User: A phenylalanine on one of the target's helices lies against the first helix of my 67-residue minibinder. The target is a DUF4142 domain-containing protein from an unclassified Sphingomonas.

Target sequence: MIARLALATLCLSGSALAADPPRGSWGRAGVSLDQYRTDAVECGRAGLSTDVSQMKAVKTLITASRQLDSVLTNQPSGGGAAPPPSSGGGGMLEVDPVALNTAQQVARITEGANPRARFREVRTALQTTTDQCLTGKGYVRFTLTRDQREHLEALRRGTPERHAYLHALASDPDVLARQRASVEVLPAQ

Starting binder: MEKNLIEELVKLIIAANKRIFFLEIVIEYGEDEEVEEQLKELKKEVGKIYNVRMAIVYGEDYEYYED

Predicted complex (target, then binder):
Amino acid sequence: MIARLALATLCLSGSALAADPPRGSWGRAGVSLDQYRTDAVECGRAGLSTDVSQMKAVKTLITASRQLDSVLTNQPSGGGAAPPPSSGGGGMLEVDPVALNTAQQVARITEGANPRARFREVRTALQTTTDQCLTGKGYVRFTLTRDQREHLEALRRGTPERHAYLHALASDPDVLARQRASVEVLPAQ
Amino acid sequence: MEKNLIEELVKLIIAANKRIFFLEIVIEYGEDEEVEEQLKELKKEVGKIYNVRMAIVYGEDYEYYED
């Protein structure tokens, strides 16, 4: 029955996109392409190096994992049986009571942990560290216009053409002035 | 004391998420089509981990990291 809980959560909404901040980039007026690349990678590495092990979000995931292991380990021997096929019932919704109880416990623990929110918190902490690093180097956040985003997305990721286009926007003081966005920075403590 | 397998997989997924975060920055701001292939492969491996055991616990669509 654990696979049925996973299938139910597979109906996840597109809210994953809502968890990300509005799409934007960092820019600094007059920055060279080489310096832009170097700074982004350096600050990305600072984000990568963030120690997240003490975050409440991570501790919540670990605690939930231990609870789930306990539920699955303590499952009665009959509870591991496949659910009865619904072949004969038509409209009947009869399931194995032990498997249903286990599935309800798993769902309760998973909902309580809210893993999507917890992983989003981890990503936000990494992003905040990267943003602090870039802000310290004089960068500002800006948002792409719809036309700029469409143009960028038409260019293949990882190519010099795409990097040059993004850099042209990110180094242009007029773009930065018109399209400047706020940067959310977490406290250092 | 005996390690919890689900707990160790969560730690692996967290470490992979941090790596994915970095590689997304490298691709977007740095360069390198080889990094894009590494990113796709890493996302696929993380998705397999979810599909085997953790998918039931922590959500099915680890490809949530935007593609």

What holds them together?

Model: That residue, the target's Phe119, meets the binder's Ile13 and Ile14. Further along, the binder's Phe21, Phe22 and Ile25 cover more of the target's helices, while its glutamates pair with arginines on either side. All structures and effects here are computed, with outcomes drawn from comparisons of predicted interfaces rather than from measurements.

User: What does Val10→Met do in the binder's first helix?

Model: It is predicted to improve binding. Valine only grazes the target's Leu61, Ile62 and Ser65, whereas methionine settles against Leu61, Ile62 and Phe119, probably because its longer, flexible chain reaches this hydrophobic patch. The binder also shifts, and the backbone of its residues 5 to 7 gains hydrogen bonds to the target's Asp69. This variant becomes the current lead.

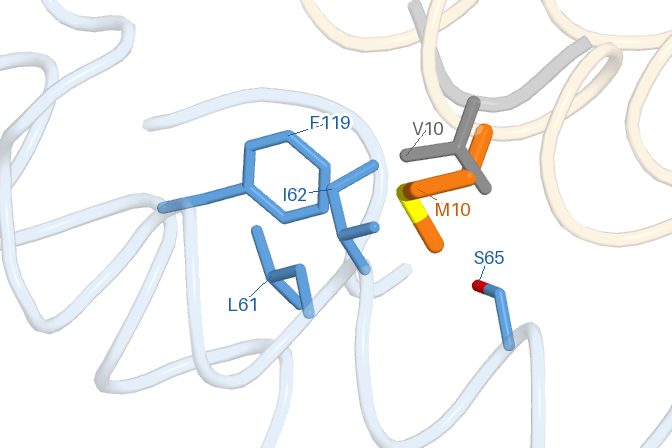
Val10→Met near Leu61, Ile62 and Phe119, with the old side chain gray, the new one orange and target residues blue. Only one of the repeated predictions is pictured each time, with dashes for its possible hydrogen bonds; the text goes by what most predictions agree on, which may be fewer bonds.

User: And Glu36→Gln, in the second helix?

Model: Predicted binding is about the same, so the lead stays. The neutral amide gives up a salt bridge to the target's Arg157. As the pose shifts, the binder's Glu24 switches from Arg157 to Arg123, which may compensate.

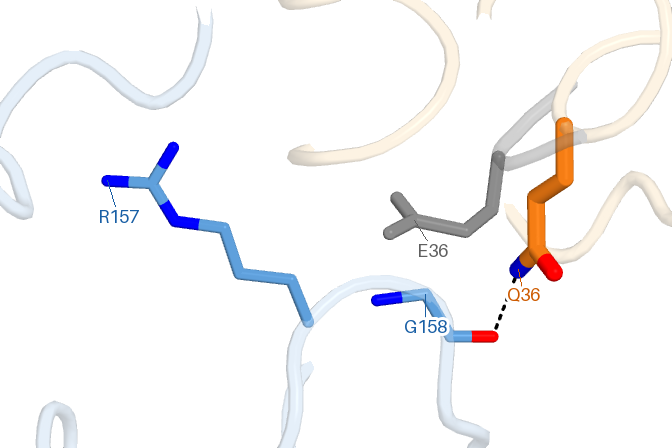
Glu36→Gln beside the target's Arg157 and Gly158.

User: What about Phe21→Asn with Asp67→Met?

Model: The pair is level with the current lead by the score and is not kept. The ring at 21 rests on the target's Gly47, Arg123, Leu126 and Gln127, while asparagine retains only Leu126. Position 67, at the tail, has no lasting contact either way. The contacts don't explain why losing the ring costs so little.

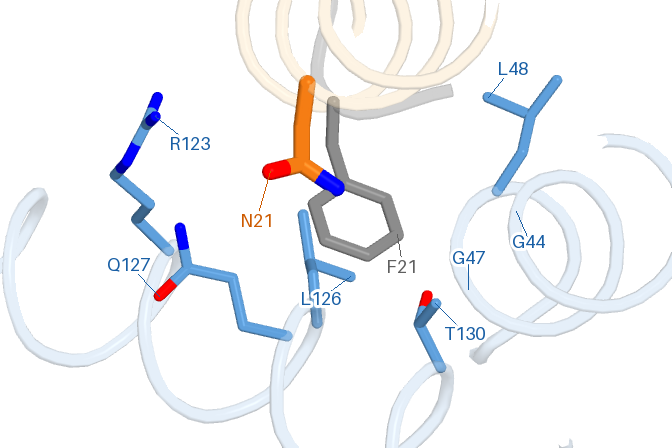
Phe21→Asn with the target's Gly47, Arg123, Leu126 and Gln127.

User: Gly30→Val, between the helices, plus Tyr64→Ser in the tail?

Model: These leave predicted binding essentially unchanged, and the lead stands. Glycine only brushes the target, while valine makes a backbone hydrogen bond to its His163, an interaction that needs no particular side chain. Neither residue at 64 holds a contact.

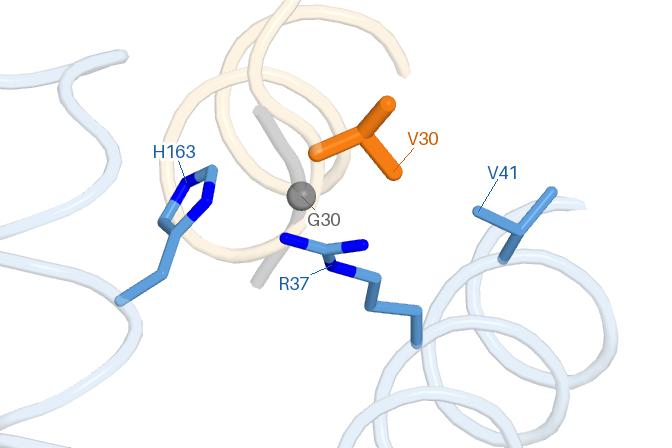
Gly30→Val near the target's Arg37, Val41 and His163.

User: How does Ile27→Val with Val57→Leu fare?

Model: This variant is predicted to bind more tightly and becomes the current lead. At the end of the first helix, Val27 keeps the target's Arg157 but loses Gly158 and a backbone hydrogen bond to His163. In the second helix, Leu57 adds the target's Leu68 and Leu72 to the existing Val106 contact. That extra hydrophobic packing is a plausible cause, though neither substitution is tested alone.

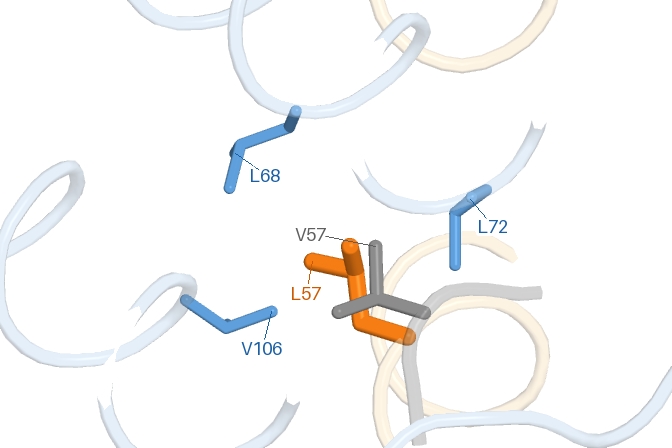
Val57→Leu among the target's Leu68, Leu72 and Val106.

User: Asn17→Gln, midway along the first helix?

Model: It makes no real difference by the score and is not carried forward. Both amides lie against the target's Phe119, so the extra methylene appears to add little.

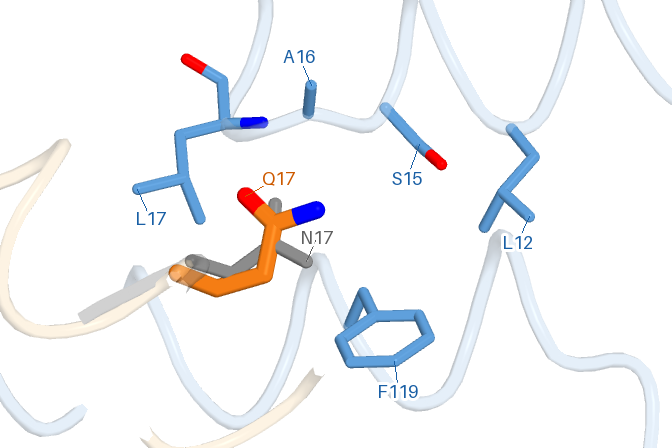
Asn17→Gln with the target's Phe119 and Leu12.

User: What happens with Tyr29→Glu and Leu39→Ile?

Model: Together they are predicted to impair binding, so both are dropped. Tyr29, closing the first helix, lies against the target's Tyr36, Ala40 and Leu166 and hydrogen-bonds to Ser25. Glutamate keeps Ala40 and bonds to Arg37 and His163 but loses the others, and the binder's Ile25 leaves Ala40. Position 39 only skims the target's Arg157 in either form. Polar contacts may be a poor exchange for a ring here.

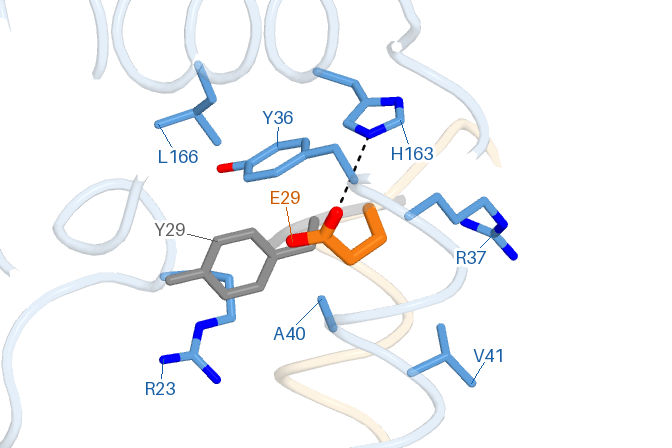
Tyr29→Glu near the target's Tyr36, Arg37, Ala40 and His163.

User: Glu66→Ala, in the tail?

Model: Binding is predicted to stay much as it is, and so does the lead. Neither side chain makes a persistent contact with the target.

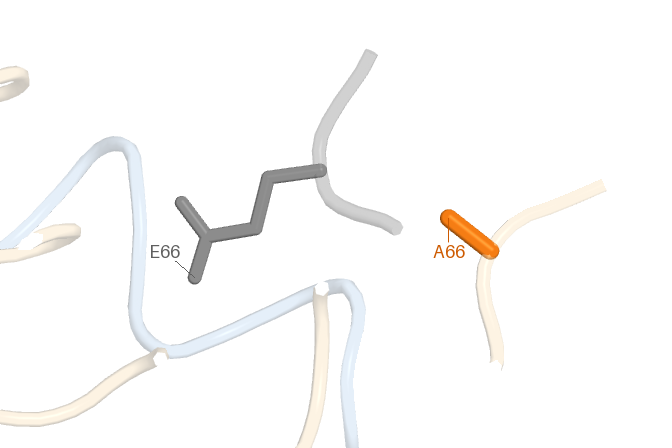
Glu66→Ala, with the old binder overlaid on the new pose and no target residue near enough to draw.

User: And Asn4→Asp with Leu57→Tyr?

Model: This variant is predicted to bind far more weakly and is discarded. Tyr57 hydrogen-bonds to the target's Asp69 and keeps Leu72, but loses Leu68 and Val106. Near the binder's N-terminus, Asp4 loses asparagine's faint contact with Asp69. The pose shifts, breaking the backbone bonds from the binder's Leu5 and Ile6 to that aspartate. Tyrosine's bulk, repulsion between the aspartates, or both could be responsible.

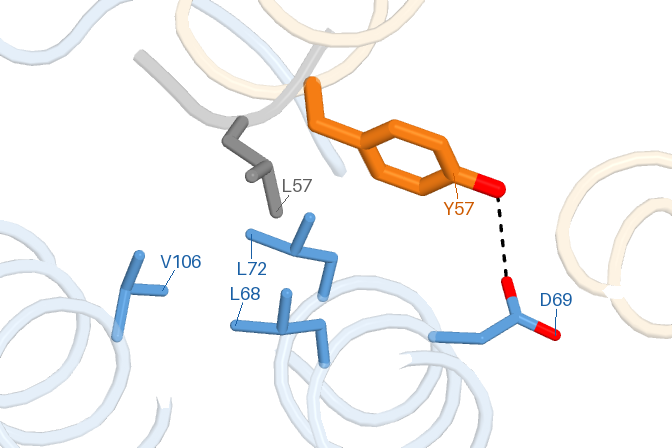
Leu57→Tyr with the target's Leu68, Asp69, Leu72 and Val106.

User: What does Glu33→Met do at the start of the second helix?

Model: It ties with the current lead by the score and is not adopted. A salt bridge to the target's Arg156 gives way to packing along Arg156, Gly158 and Thr159, apparently an even trade.

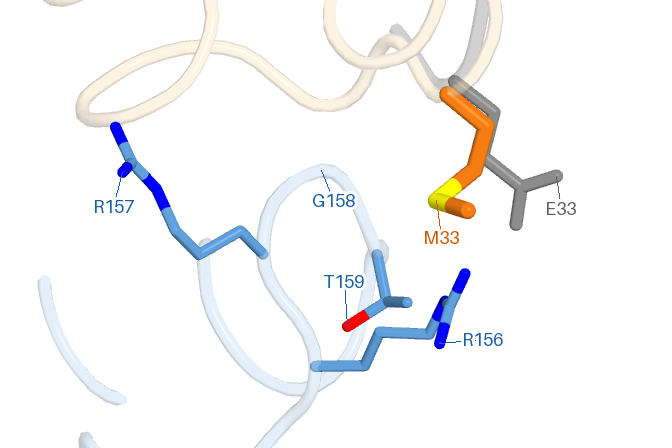
Glu33→Met beside the target's loop from Arg156 to Thr159.

User: How about Leu5→Asn, Val27→Trp and Asn51→Ile together?

Model: The combination is inferior by the score, so the lead holds. Asn5 lacks leucine's backbone bond to the target's Asp69, Trp27 adds Gly158 to the Arg157 contact, and position 51 stays out of the interface. The binder shifts, gaining salt bridges to Arg156 and Arg157 but losing one to Arg123, while its Ile6 and Ile25 come off the target's Leu72 and Ala40. That lost packing may matter, but no single substitution can be blamed.

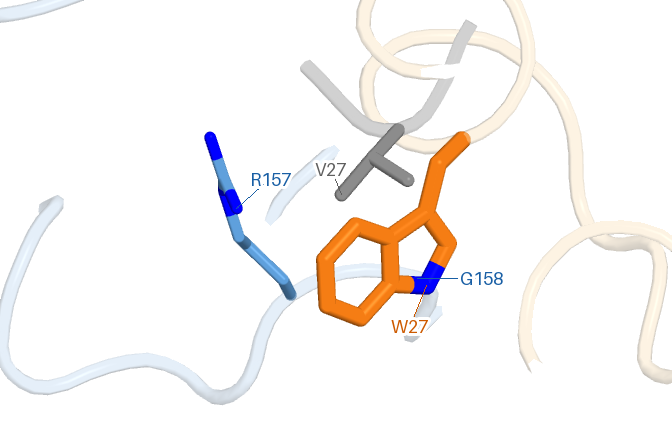
Val27→Trp next to the target's Arg157 and Gly158.

User: Gly30→Leu with Tyr62→Asp?

Model: Weaker binding is predicted, and neither is kept. Leu30 reaches the target's Arg37 and Val41 and makes a backbone bond to His163, but the binder's Ile25 again loses Ala40. In the tail, Asp62 gives up a marginal contact with the target's Arg4. Since valine is tolerated at 30, leucine's greater reach might disturb neighboring packing, though Asp62 could also contribute.

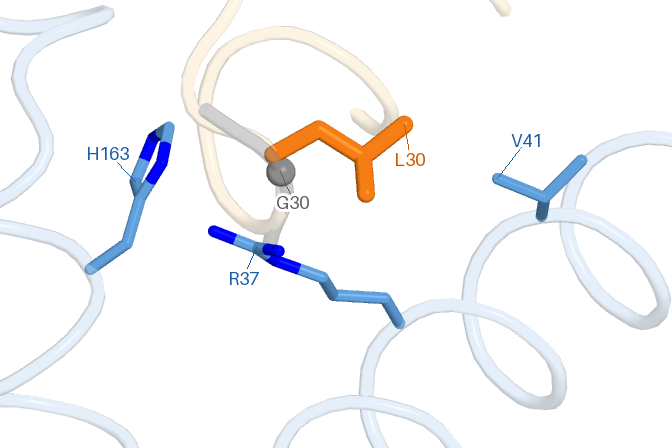
Gly30→Leu with the target's Arg37, Val41 and His163.

User: What of Tyr29→His, Tyr50→Trp and Tyr58→Lys?

Model: This variant is superior by the score and becomes the current lead. His29 loses the target's Ser25 and Leu166 but keeps a ring against Tyr36 and Ala40, adding Arg37 and a hydrogen bond to Tyr36. In the second helix, Trp50 rests on the target's Leu12 and Pro115, where tyrosine meets Ala8. Lys58 gives up contacts with Pro84 and Val106. Histidine's compact polar ring and tryptophan's broad face could each help, but their effects cannot be separated.

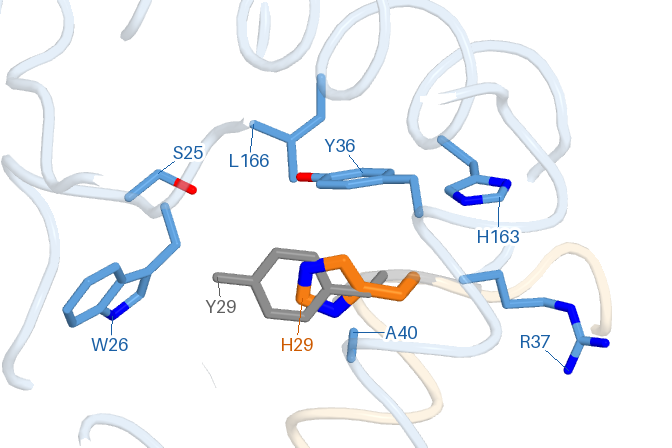
Tyr29→His near the target's Tyr36, Arg37, Ala40 and His163.

User: And Gly30→Ser alone?

Model: Predicted binding hardly moves, so glycine stays. Both residues merely brush the target's Arg37, Gly158, Thr159 and His163, suggesting that the hydroxyl finds no useful partner.

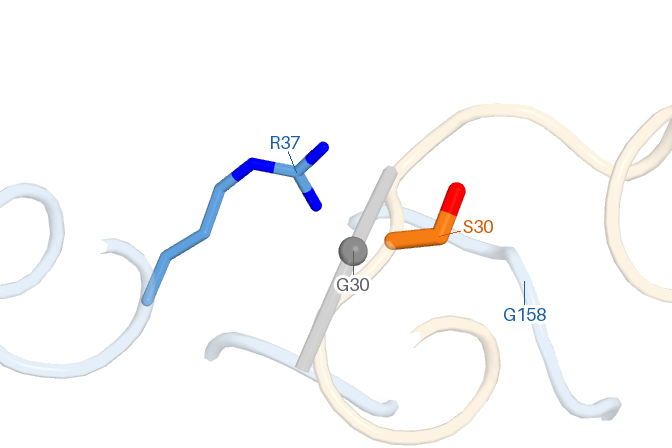
Gly30→Ser near the target's Arg37 and Gly158.

User: Arg19→Tyr, in the first helix?

Model: The two designs are comparable by the score, and the lead is unchanged. Tyrosine sits more fully against the target's Leu48 than arginine does. The binder's Lys18 and Phe22 already cover that leucine, perhaps leaving little to gain.

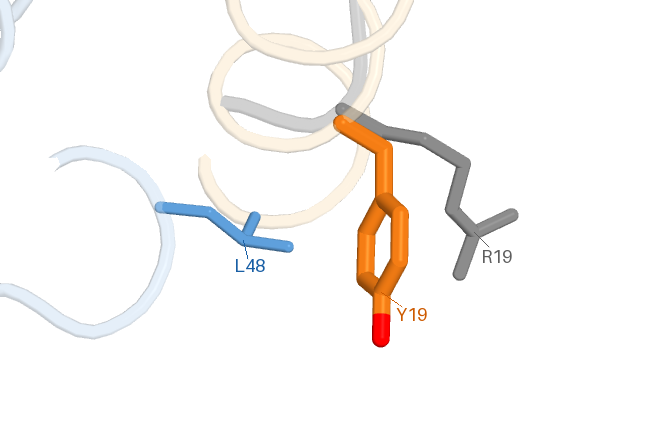
Arg19→Tyr beside the target's Leu48.

User: Which design is best overall?

Model: The one carrying Val10→Met, Ile27→Val, Tyr29→His, Tyr50→Trp, Val57→Leu and Tyr58→Lys. It is predicted to bind far more tightly than the starting binder, with a confidently modelled interface.

Final binder: MEKNLIEELMKLIIAANKRIFFLEIVVEHGEDEEVEEQLKELKKEVGKIWNVRMAILKGEDYEYYED

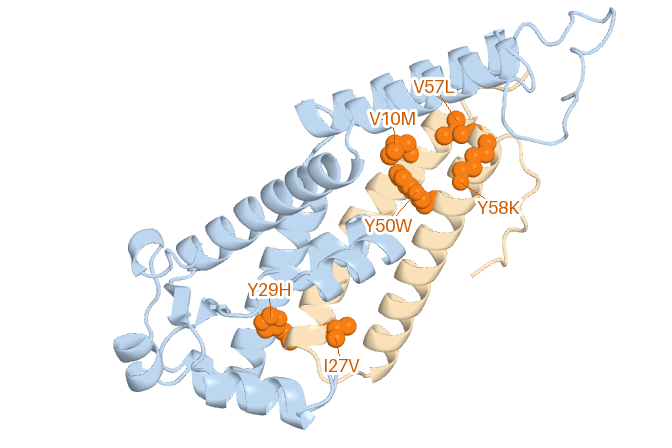
The final complex, with the target pale blue, the binder pale orange and the side chains that differ from the start as orange spheres.

User: So what does this target want from a binder?

Model: The predictions favor hydrophobic side chains that fit its helical surface. The clearest case is a long, flexible one at binder position 10, joining Ile13 and Ile14 around the target's Phe119. With less certainty, since they arrive alongside other substitutions, they favor leucine at 57 against the target's Leu68, Leu72 and Val106, tryptophan at 50 against Leu12 and Pro115, and a ring such as histidine at 29 beside Tyr36.

The binder's Phe22 and Lys18 also line the interface, though neither is varied. Glutamates complement the target's arginines, but those at 33 and 36 can each be replaced at little predicted cost. Small residues suffice at 30, and the tail offers no evident gain.

Avoid disturbing the backbone bonds from the start of the first helix to the target's Asp69, or lifting the binder's Ile25 off Ala40, since every variant predicted to bind more weakly does at least one of these. Be cautious with Asp4, Asn5, Trp27, Glu29, Leu30 and Tyr57 in the binder, although each is seen only in combination.